Researcher: The target is ribosome-binding factor A from Eubacteriales.

Target sequence: MANFNLKRLSEDIKRELSSAVSGVKDPRVSKNFVTVTHVELTSDLSYCKVHIACLGGEGRTAKAVEGMTAASGYFKKAIAARIRMRKMPELIFLPDNSLEYSAHIEEILAKLPKPAQQEPAAEDQEEPDEEN

Starting minibinder sequence: SALKVMLMRLFTIRILKRIIKYLSKQKSPLSKKYLRKMKRLLGYVENTNNDIMELQFVMKTANKWVEQMSKKDKKVAKKIINDSIDEFVAEIEQ

Predicted complex (target, then binder):
């Protein structure tokens, strides 16, 4: 089995779920811009954690999670149509609460060259990288 | 799809611009702090190739900063985000 096959399968599932989101009619999903951010599949294929985000804050994200969960059968059918698996996992939809996204963006911003002169010296950037 | 990315990028930019417009009219130091942060974030989005994941990172960052604003600014910024999303959904469904 090896981690290689599980990683490949997880990426395939993420791709299929991402493509299928637009077909969900539930307003808790269709009225949000839901993105599947990452998928964590257990090695025995019993569970698949599907992390999602949307443009809105915590409240809209919670509603989106509820709607995605209610559509589990639809998503399982989408996976089954294109991915061969020994076993169809239970899908567990979760909000993506990773703080690393914010840290990543702030790190990128701190490293940007300064093309315009709007950002004050809030950065610790050792580069000549003020706003721009 | 390429269309989904383009729409999400457009909506992200609109949201950031609306928040910036509101904050630019506020005089408090805390409002000015987040004004600067939002302007830098907008500049990043406008000047890079963004995929879906990166646009979600941008919006997650913006929402995090909104939670850190003053009570007054937070309430307005949350309304801007929510109203903008509802508007975008209505535009797509036409």

Modeller: Every structure and outcome here comes from computational prediction, not from experiment.

Researcher: With the starting design as the template, what do Y44L in helix 2 and W65R in helix 3 do?

Modeller: They are predicted to be severely damaging. In the template, Tyr44 rests against target Ile108, Leu109 and Leu112, while Trp65 touches and hydrogen-bonds to target Glu106. The mutant cannot be placed reliably, so its contacts are unknown and neither mutation can be singled out.

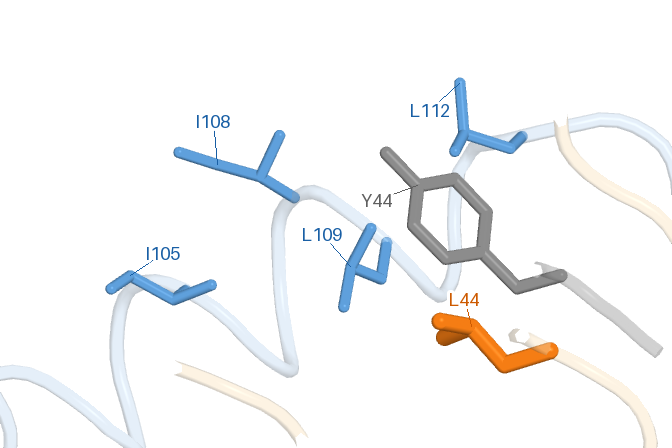
Y44L beside target Ile105, Ile108, Leu109 and Leu112, with the old side chain gray, the new one orange and target residues blue. In every panel, a dashed line is a polar contact in that particular model; only those that persist from model to model count as bonds in the text.

Researcher: What about F57M and K64H, both in helix 3?

Modeller: The pair is predicted to be tolerated, with little change, so the template stays. Met57 keeps the phenylalanine's contacts with target Tyr101 and Ile105, though not His104. His64 trades a salt bridge to target Glu106 for packing against Leu99 and Ser102, while binder Lys37 pairs with that glutamate, perhaps compensating.

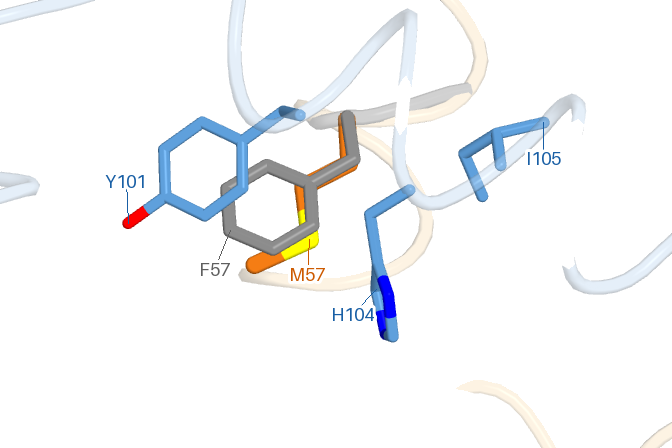
F57M with target Tyr101, His104 and Ile105.

Researcher: And V58F with T61N, in the same helix?

Modeller: This mutant scores below the template. Originally, Thr61 sits against target Ile105 and Val58 just grazes it. Larger side chains may fit poorly there, but there is no dependable pose to confirm that.

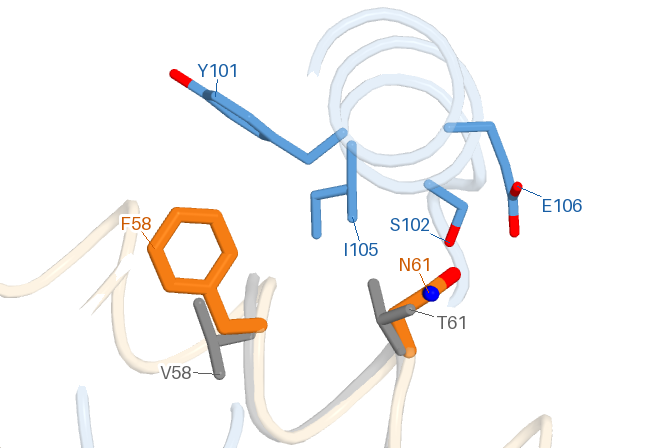
T61N and V58F near target Tyr101, Ser102, Ile105 and Glu106.

Researcher: How do K4I in helix 1 and L41K in helix 2 fare?

Modeller: They are expected to reduce affinity sharply. Lys4 only brushes target Val34, whereas Leu41 lies against target Leu109. Putting a charge at that hydrophobic contact could be costly, though the mutant's placement is uncertain and K4I may contribute.

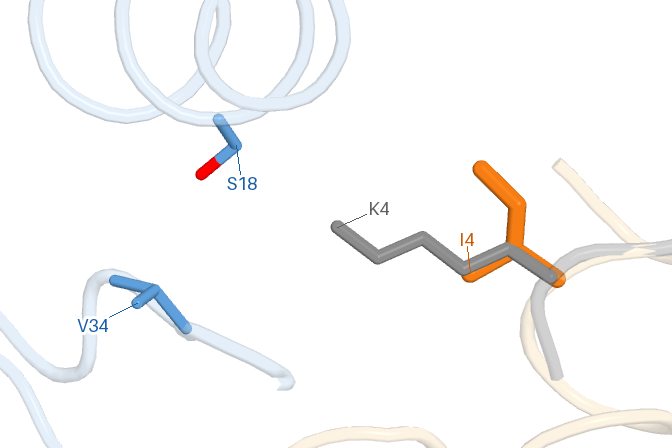
K4I near target Ser18 and Val34, with the mutant laid onto the template's pose.

Researcher: Suppose F57M comes with K60M, also in helix 3.

Modeller: That mutant is predicted to bind more weakly. Met57 again touches target Tyr101 and Ile105. Met60 gives up the lysine's hydrogen bond to the backbone of target Asp96, meeting Ala53, Leu55 and Tyr101 instead, and the binder shifts. The lost bond may have helped position helix 3.

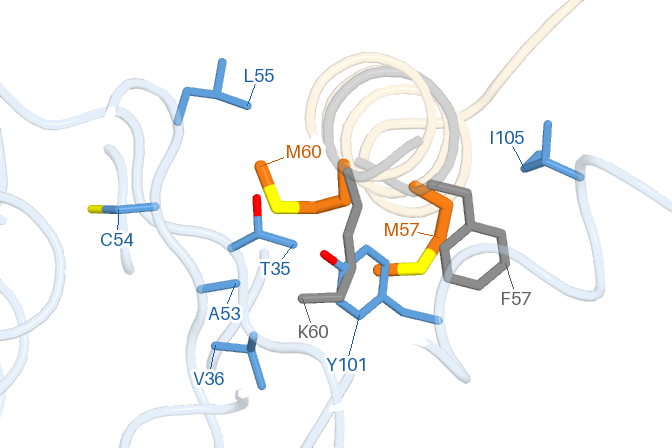
K60M and F57M among target Ala53, Leu55, Tyr101 and Ile105.

Researcher: And F57M with F11L in helix 1?

Modeller: This is expected to be a much stronger binder, and it becomes the template. Leu11 retains the contact with target Phe33 and adds Leu55, while Met57 preserves those with target Tyr101, His104 and Ile105. Binder Met8 also reaches target Phe33, and binder Met53 meets target Tyr101. Replacing rigid rings with more adaptable side chains may let the surfaces settle together, but neither mutation appears alone.

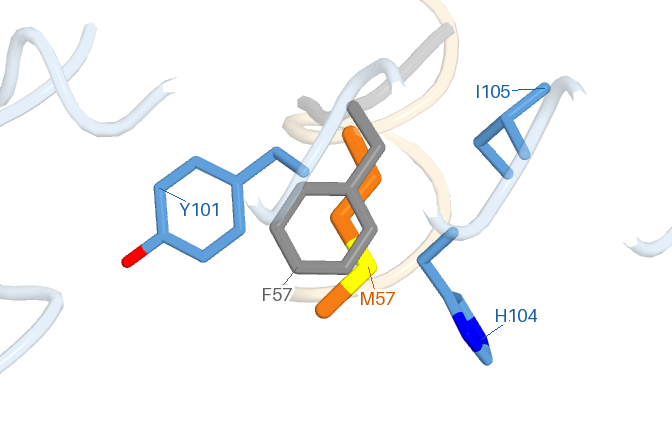
F57M against target Tyr101, His104 and Ile105.

Researcher: What does E67K in helix 3 do?

Modeller: It scores level with the template and is not carried forward. Glu67 has no steady partner, while Lys67 forms a salt bridge with target Glu58. Such pairs often add little when water competes for the charges.

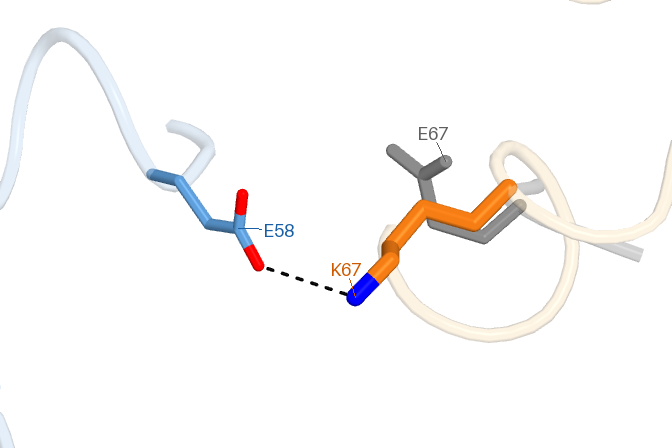
E67K with target Glu58.

Researcher: How about Y44L with T61W?

Modeller: The combination is predicted to be damaging. Position 44 moves from target Ile108 and Leu109 to Ile105 and Ile108. Trp61 meets target Leu99 in place of Ser102 and Ile105. The binder shifts and its Lys64 loses the salt bridge to target Glu106, possibly to make room for the tryptophan.

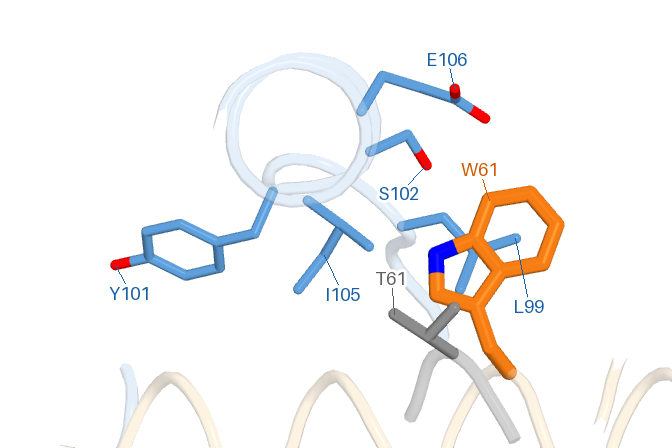
T61W amid target Leu99, Ser102, Ile105 and Glu106.

Researcher: What happens with I52E in helix 3?

Modeller: It is expected to enhance affinity, and it joins the template. Ile52 simply packs against target Thr35; glutamate keeps that contact and adds a hydrogen bond, which plausibly suits the threonine's hydroxyl better. Binder Gln56 also gains a hydrogen bond to the backbone of target Ala53.

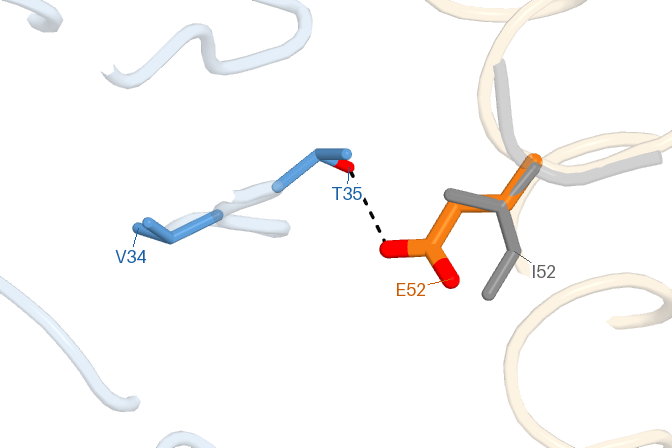
I52E beside target Val34 and Thr35.

Researcher: And R40F in helix 2?

Modeller: The mutant is expected to be a weaker binder. Arg40 hydrogen-bonds to the backbone of target Leu109, which a phenyl ring cannot do. Phe40 lies against target Leu109 and Leu112, but the pose shifts and binder Tyr44 leaves target Ile108 and Leu109. The new packing apparently fails to cover those losses.

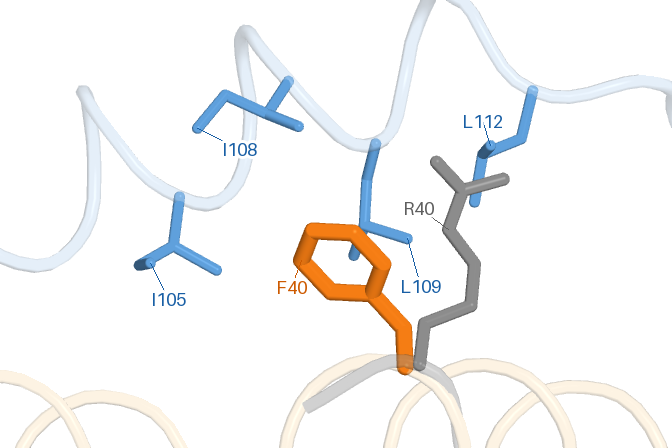
R40F near target Ile108, Leu109 and Leu112, with the old binder laid onto the new pose.

Researcher: What of V58Y together with F88I in helix 4?

Modeller: They score below the template. Tyr58 engages target Ile105 more fully than valine does, and Ile88 still touches target Phe33. Losing an aromatic partner for that ring could matter, but the contacts offer no clear explanation.

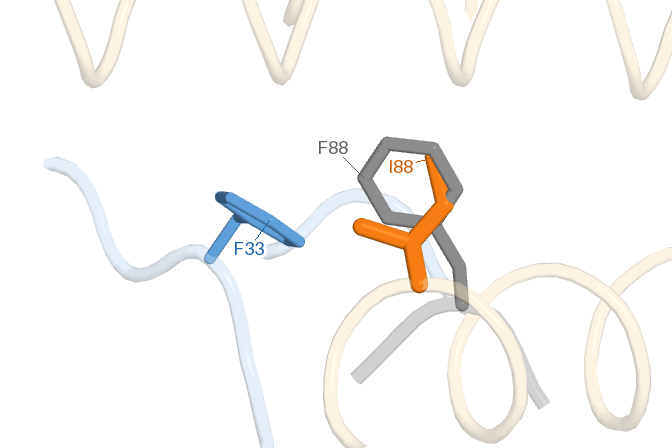
F88I with target Phe33.

Researcher: How do M8V in helix 1 and V89W in helix 4 compare?

Modeller: They are expected to reduce affinity. Val8 retains target Phe33 and Leu55. Trp89 keeps target Lys31, hydrogen-bonds to its backbone and extends to Ser30 and Phe33. However, binder Gln56 loses its bond to target Ala53, so the added contacts may come at the expense of fit elsewhere.

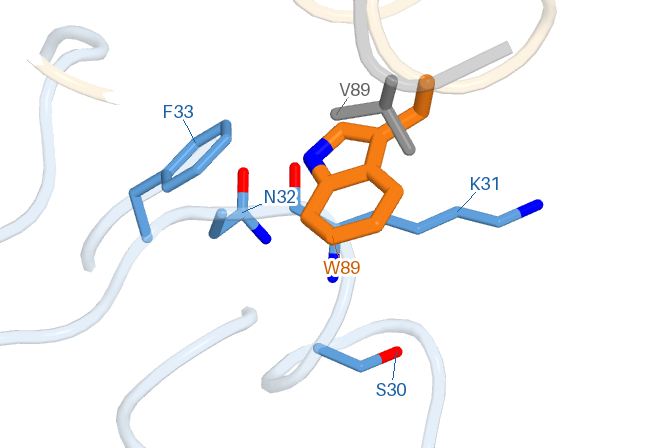
V89W along target Ser30, Lys31, Asn32 and Phe33.

Researcher: What about the neighbouring mutations M57I and V58L?

Modeller: This mutant is predicted to bind more weakly. Leu58 makes fuller contact with target Ile105, but Ile57 loses target His104, and binder Thr61 loses target Ser102. Branched isoleucine may lack the reach of methionine, although the two mutations are not separated.

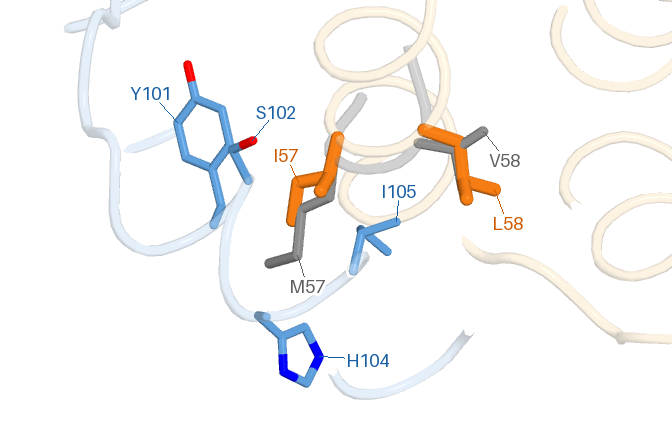
M57I and V58L facing target Tyr101, Ser102, His104 and Ile105.

Researcher: And T61M with K64N?

Modeller: That pair scores far below the template. Met61 keeps target Ile105 but swaps Ser102 for Glu106. Neutral Asn64 loses the salt bridge to target Glu106 and finds no steady partner, and binder Trp65 stops packing against the same glutamate. Added bulk and lost charge may both contribute.

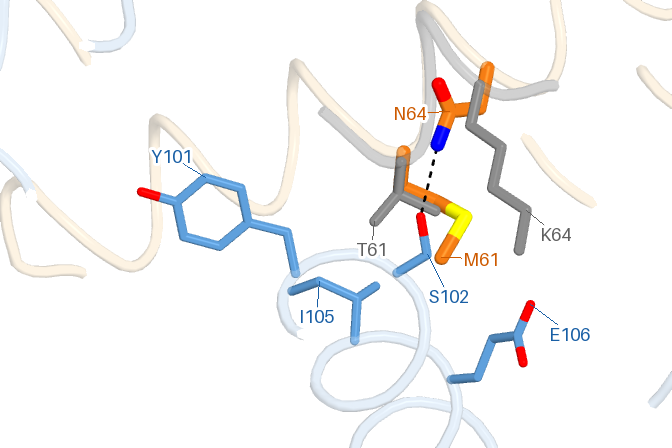
T61M and K64N by target Ser102, Ile105 and Glu106.

Researcher: What follows from Y44V plus N63L in helix 3?

Modeller: They are predicted to be damaging. Val44 still reaches target Ile108, Leu109 and Leu112, though with a smaller side chain. Leu63 touches target Gly56 but cannot reproduce the asparagine's hydrogen bond to the backbone of target Leu55. Either change could be responsible.

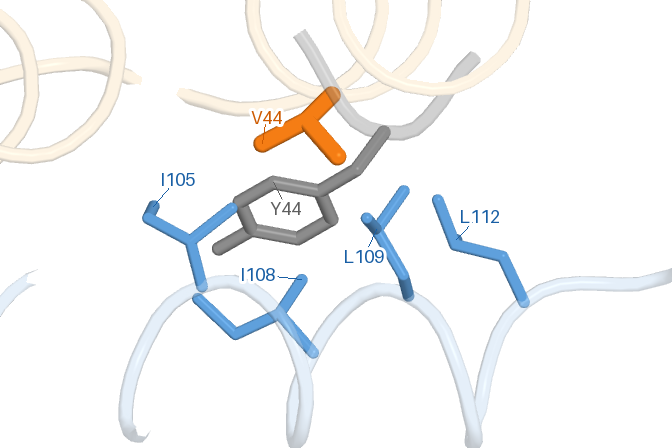
Y44V with target Ile105, Ile108, Leu109 and Leu112.

Researcher: What does E52W do?

Modeller: It is expected to reduce affinity greatly. Tryptophan still contacts target Thr35, but without glutamate's hydrogen bond. Binder Lys4 and Gln56 also lose their bonds to the backbones of target Val34 and Ala53, respectively, suggesting that the large ring disturbs a polar network.

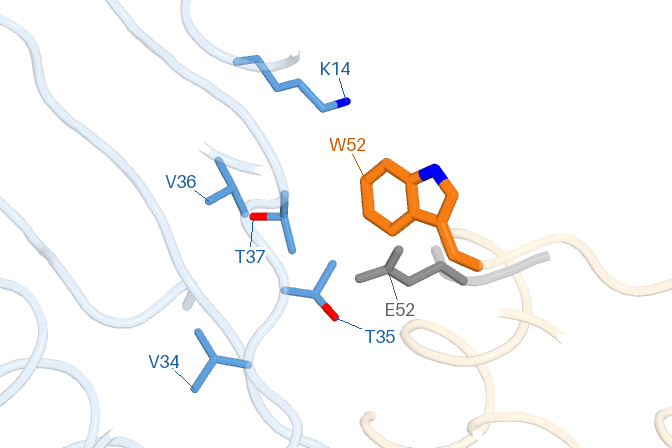
E52W near target Lys14, Val34, Thr35 and Thr37.

Researcher: And I85W in helix 4?

Modeller: The mutant is predicted to bind far more weakly. Ile85 sits against target Leu55 and Arg60. Tryptophan keeps both, spreads across the nearby loops and hydrogen-bonds to the backbone of target Lys31, while binder Asn63 loses its bond to target Leu55. The wider contact may reflect crowding.

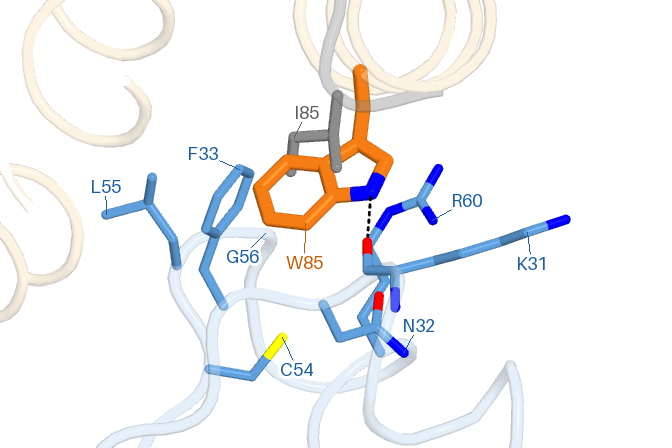
I85W among target Lys31, Phe33, Leu55 and Arg60.

Researcher: How about K4W with D86Y in helix 4?

Modeller: This is expected to be a weaker binder. Trp4 exchanges a hydrogen bond to the backbone of target Val34 for packing against Phe33. Tyr86 only skims target Arg60, with which aspartate forms a salt bridge. The rings seem not to repay the lost polar interactions.

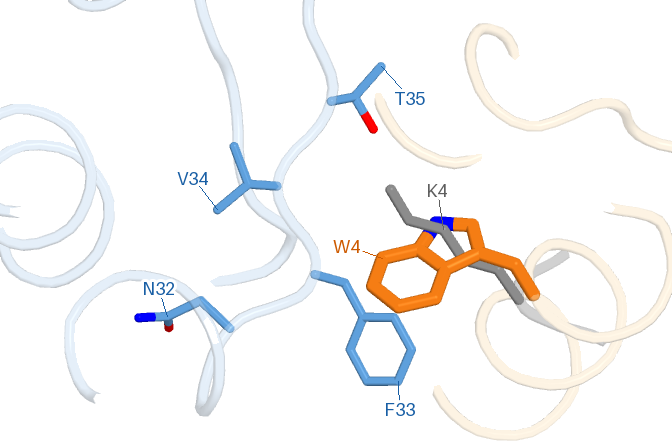
K4W beside target Asn32, Phe33, Val34 and Thr35.

Researcher: What about Q26K, in a loop, with I85V?

Modeller: They are predicted to be tolerated, with no clear gain, so the template is unchanged. Position 26 has no steady target contact either way. Val85 keeps target Arg60 and loses Leu55, which binder Gln56 now engages. Binder Asn63 loses its hydrogen bond here too, so that loss alone is unlikely to explain I85W.

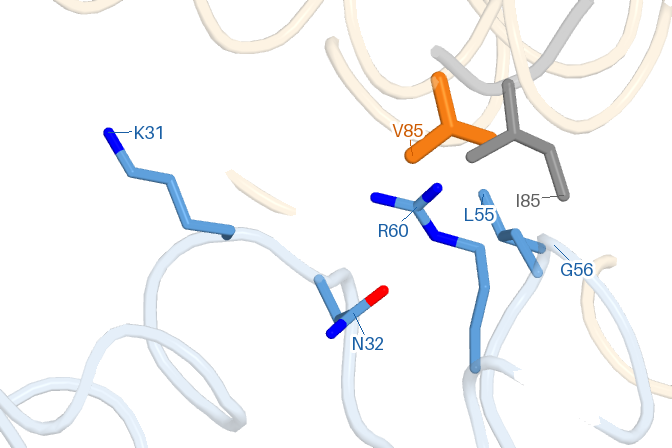
I85V near target Lys31, Leu55, Gly56 and Arg60.

Researcher: Which design ranks highest overall?

Modeller: The one carrying F11L, I52E and F57M. It is predicted to bind much more tightly than the start, and its interface is modelled with confidence.

Final sequence: SALKVMLMRLLTIRILKRIIKYLSKQKSPLSKKYLRKMKRLLGYVENTNNDEMELQMVMKTANKWVEQMSKKDKKVAKKIINDSIDEFVAEIEQ

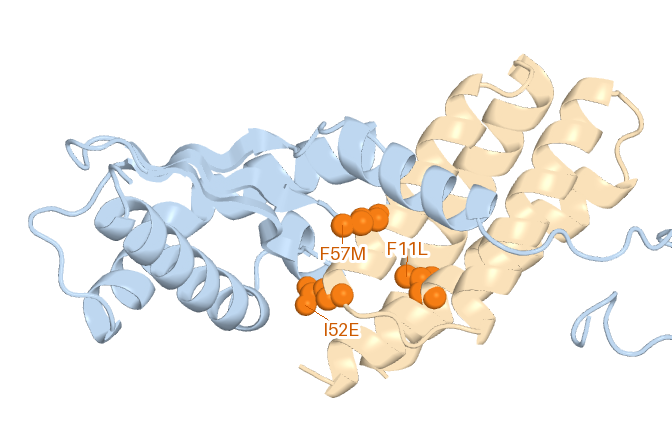
The final complex, with the target pale blue, the binder pale orange and the side chains changed by F11L, I52E and F57M as orange spheres.

Researcher: What does this target want from a binder?

Modeller: The predictions favor hydrophobic cover for two patches. Target Phe33 and Leu55 take binder Met8 and Leu11, flanked by Phe88 and a modest aliphatic residue at 85. The target stretch from Tyr101 to Leu112 takes the binder's flexible Met57, small Thr61, and aromatic Tyr44 and Trp65.

They also favor well-placed polar partners: binder Glu52 and Gln56 at target Thr35, binder Lys4, Arg40 and Lys60 donating hydrogen bonds to the target backbone, and salt bridges from binder Lys64 and Asp86 to target Glu106 and Arg60, respectively.

The clearest things to avoid are tryptophan at binder positions 52 or 85 and phenylalanine at 40. Paired mutations argue less directly against enlarging 58 or 61, shrinking 44, or putting a charge at 41. Across these models, fit and hydrogen bonding appear to matter more than how much of the target a side chain touches.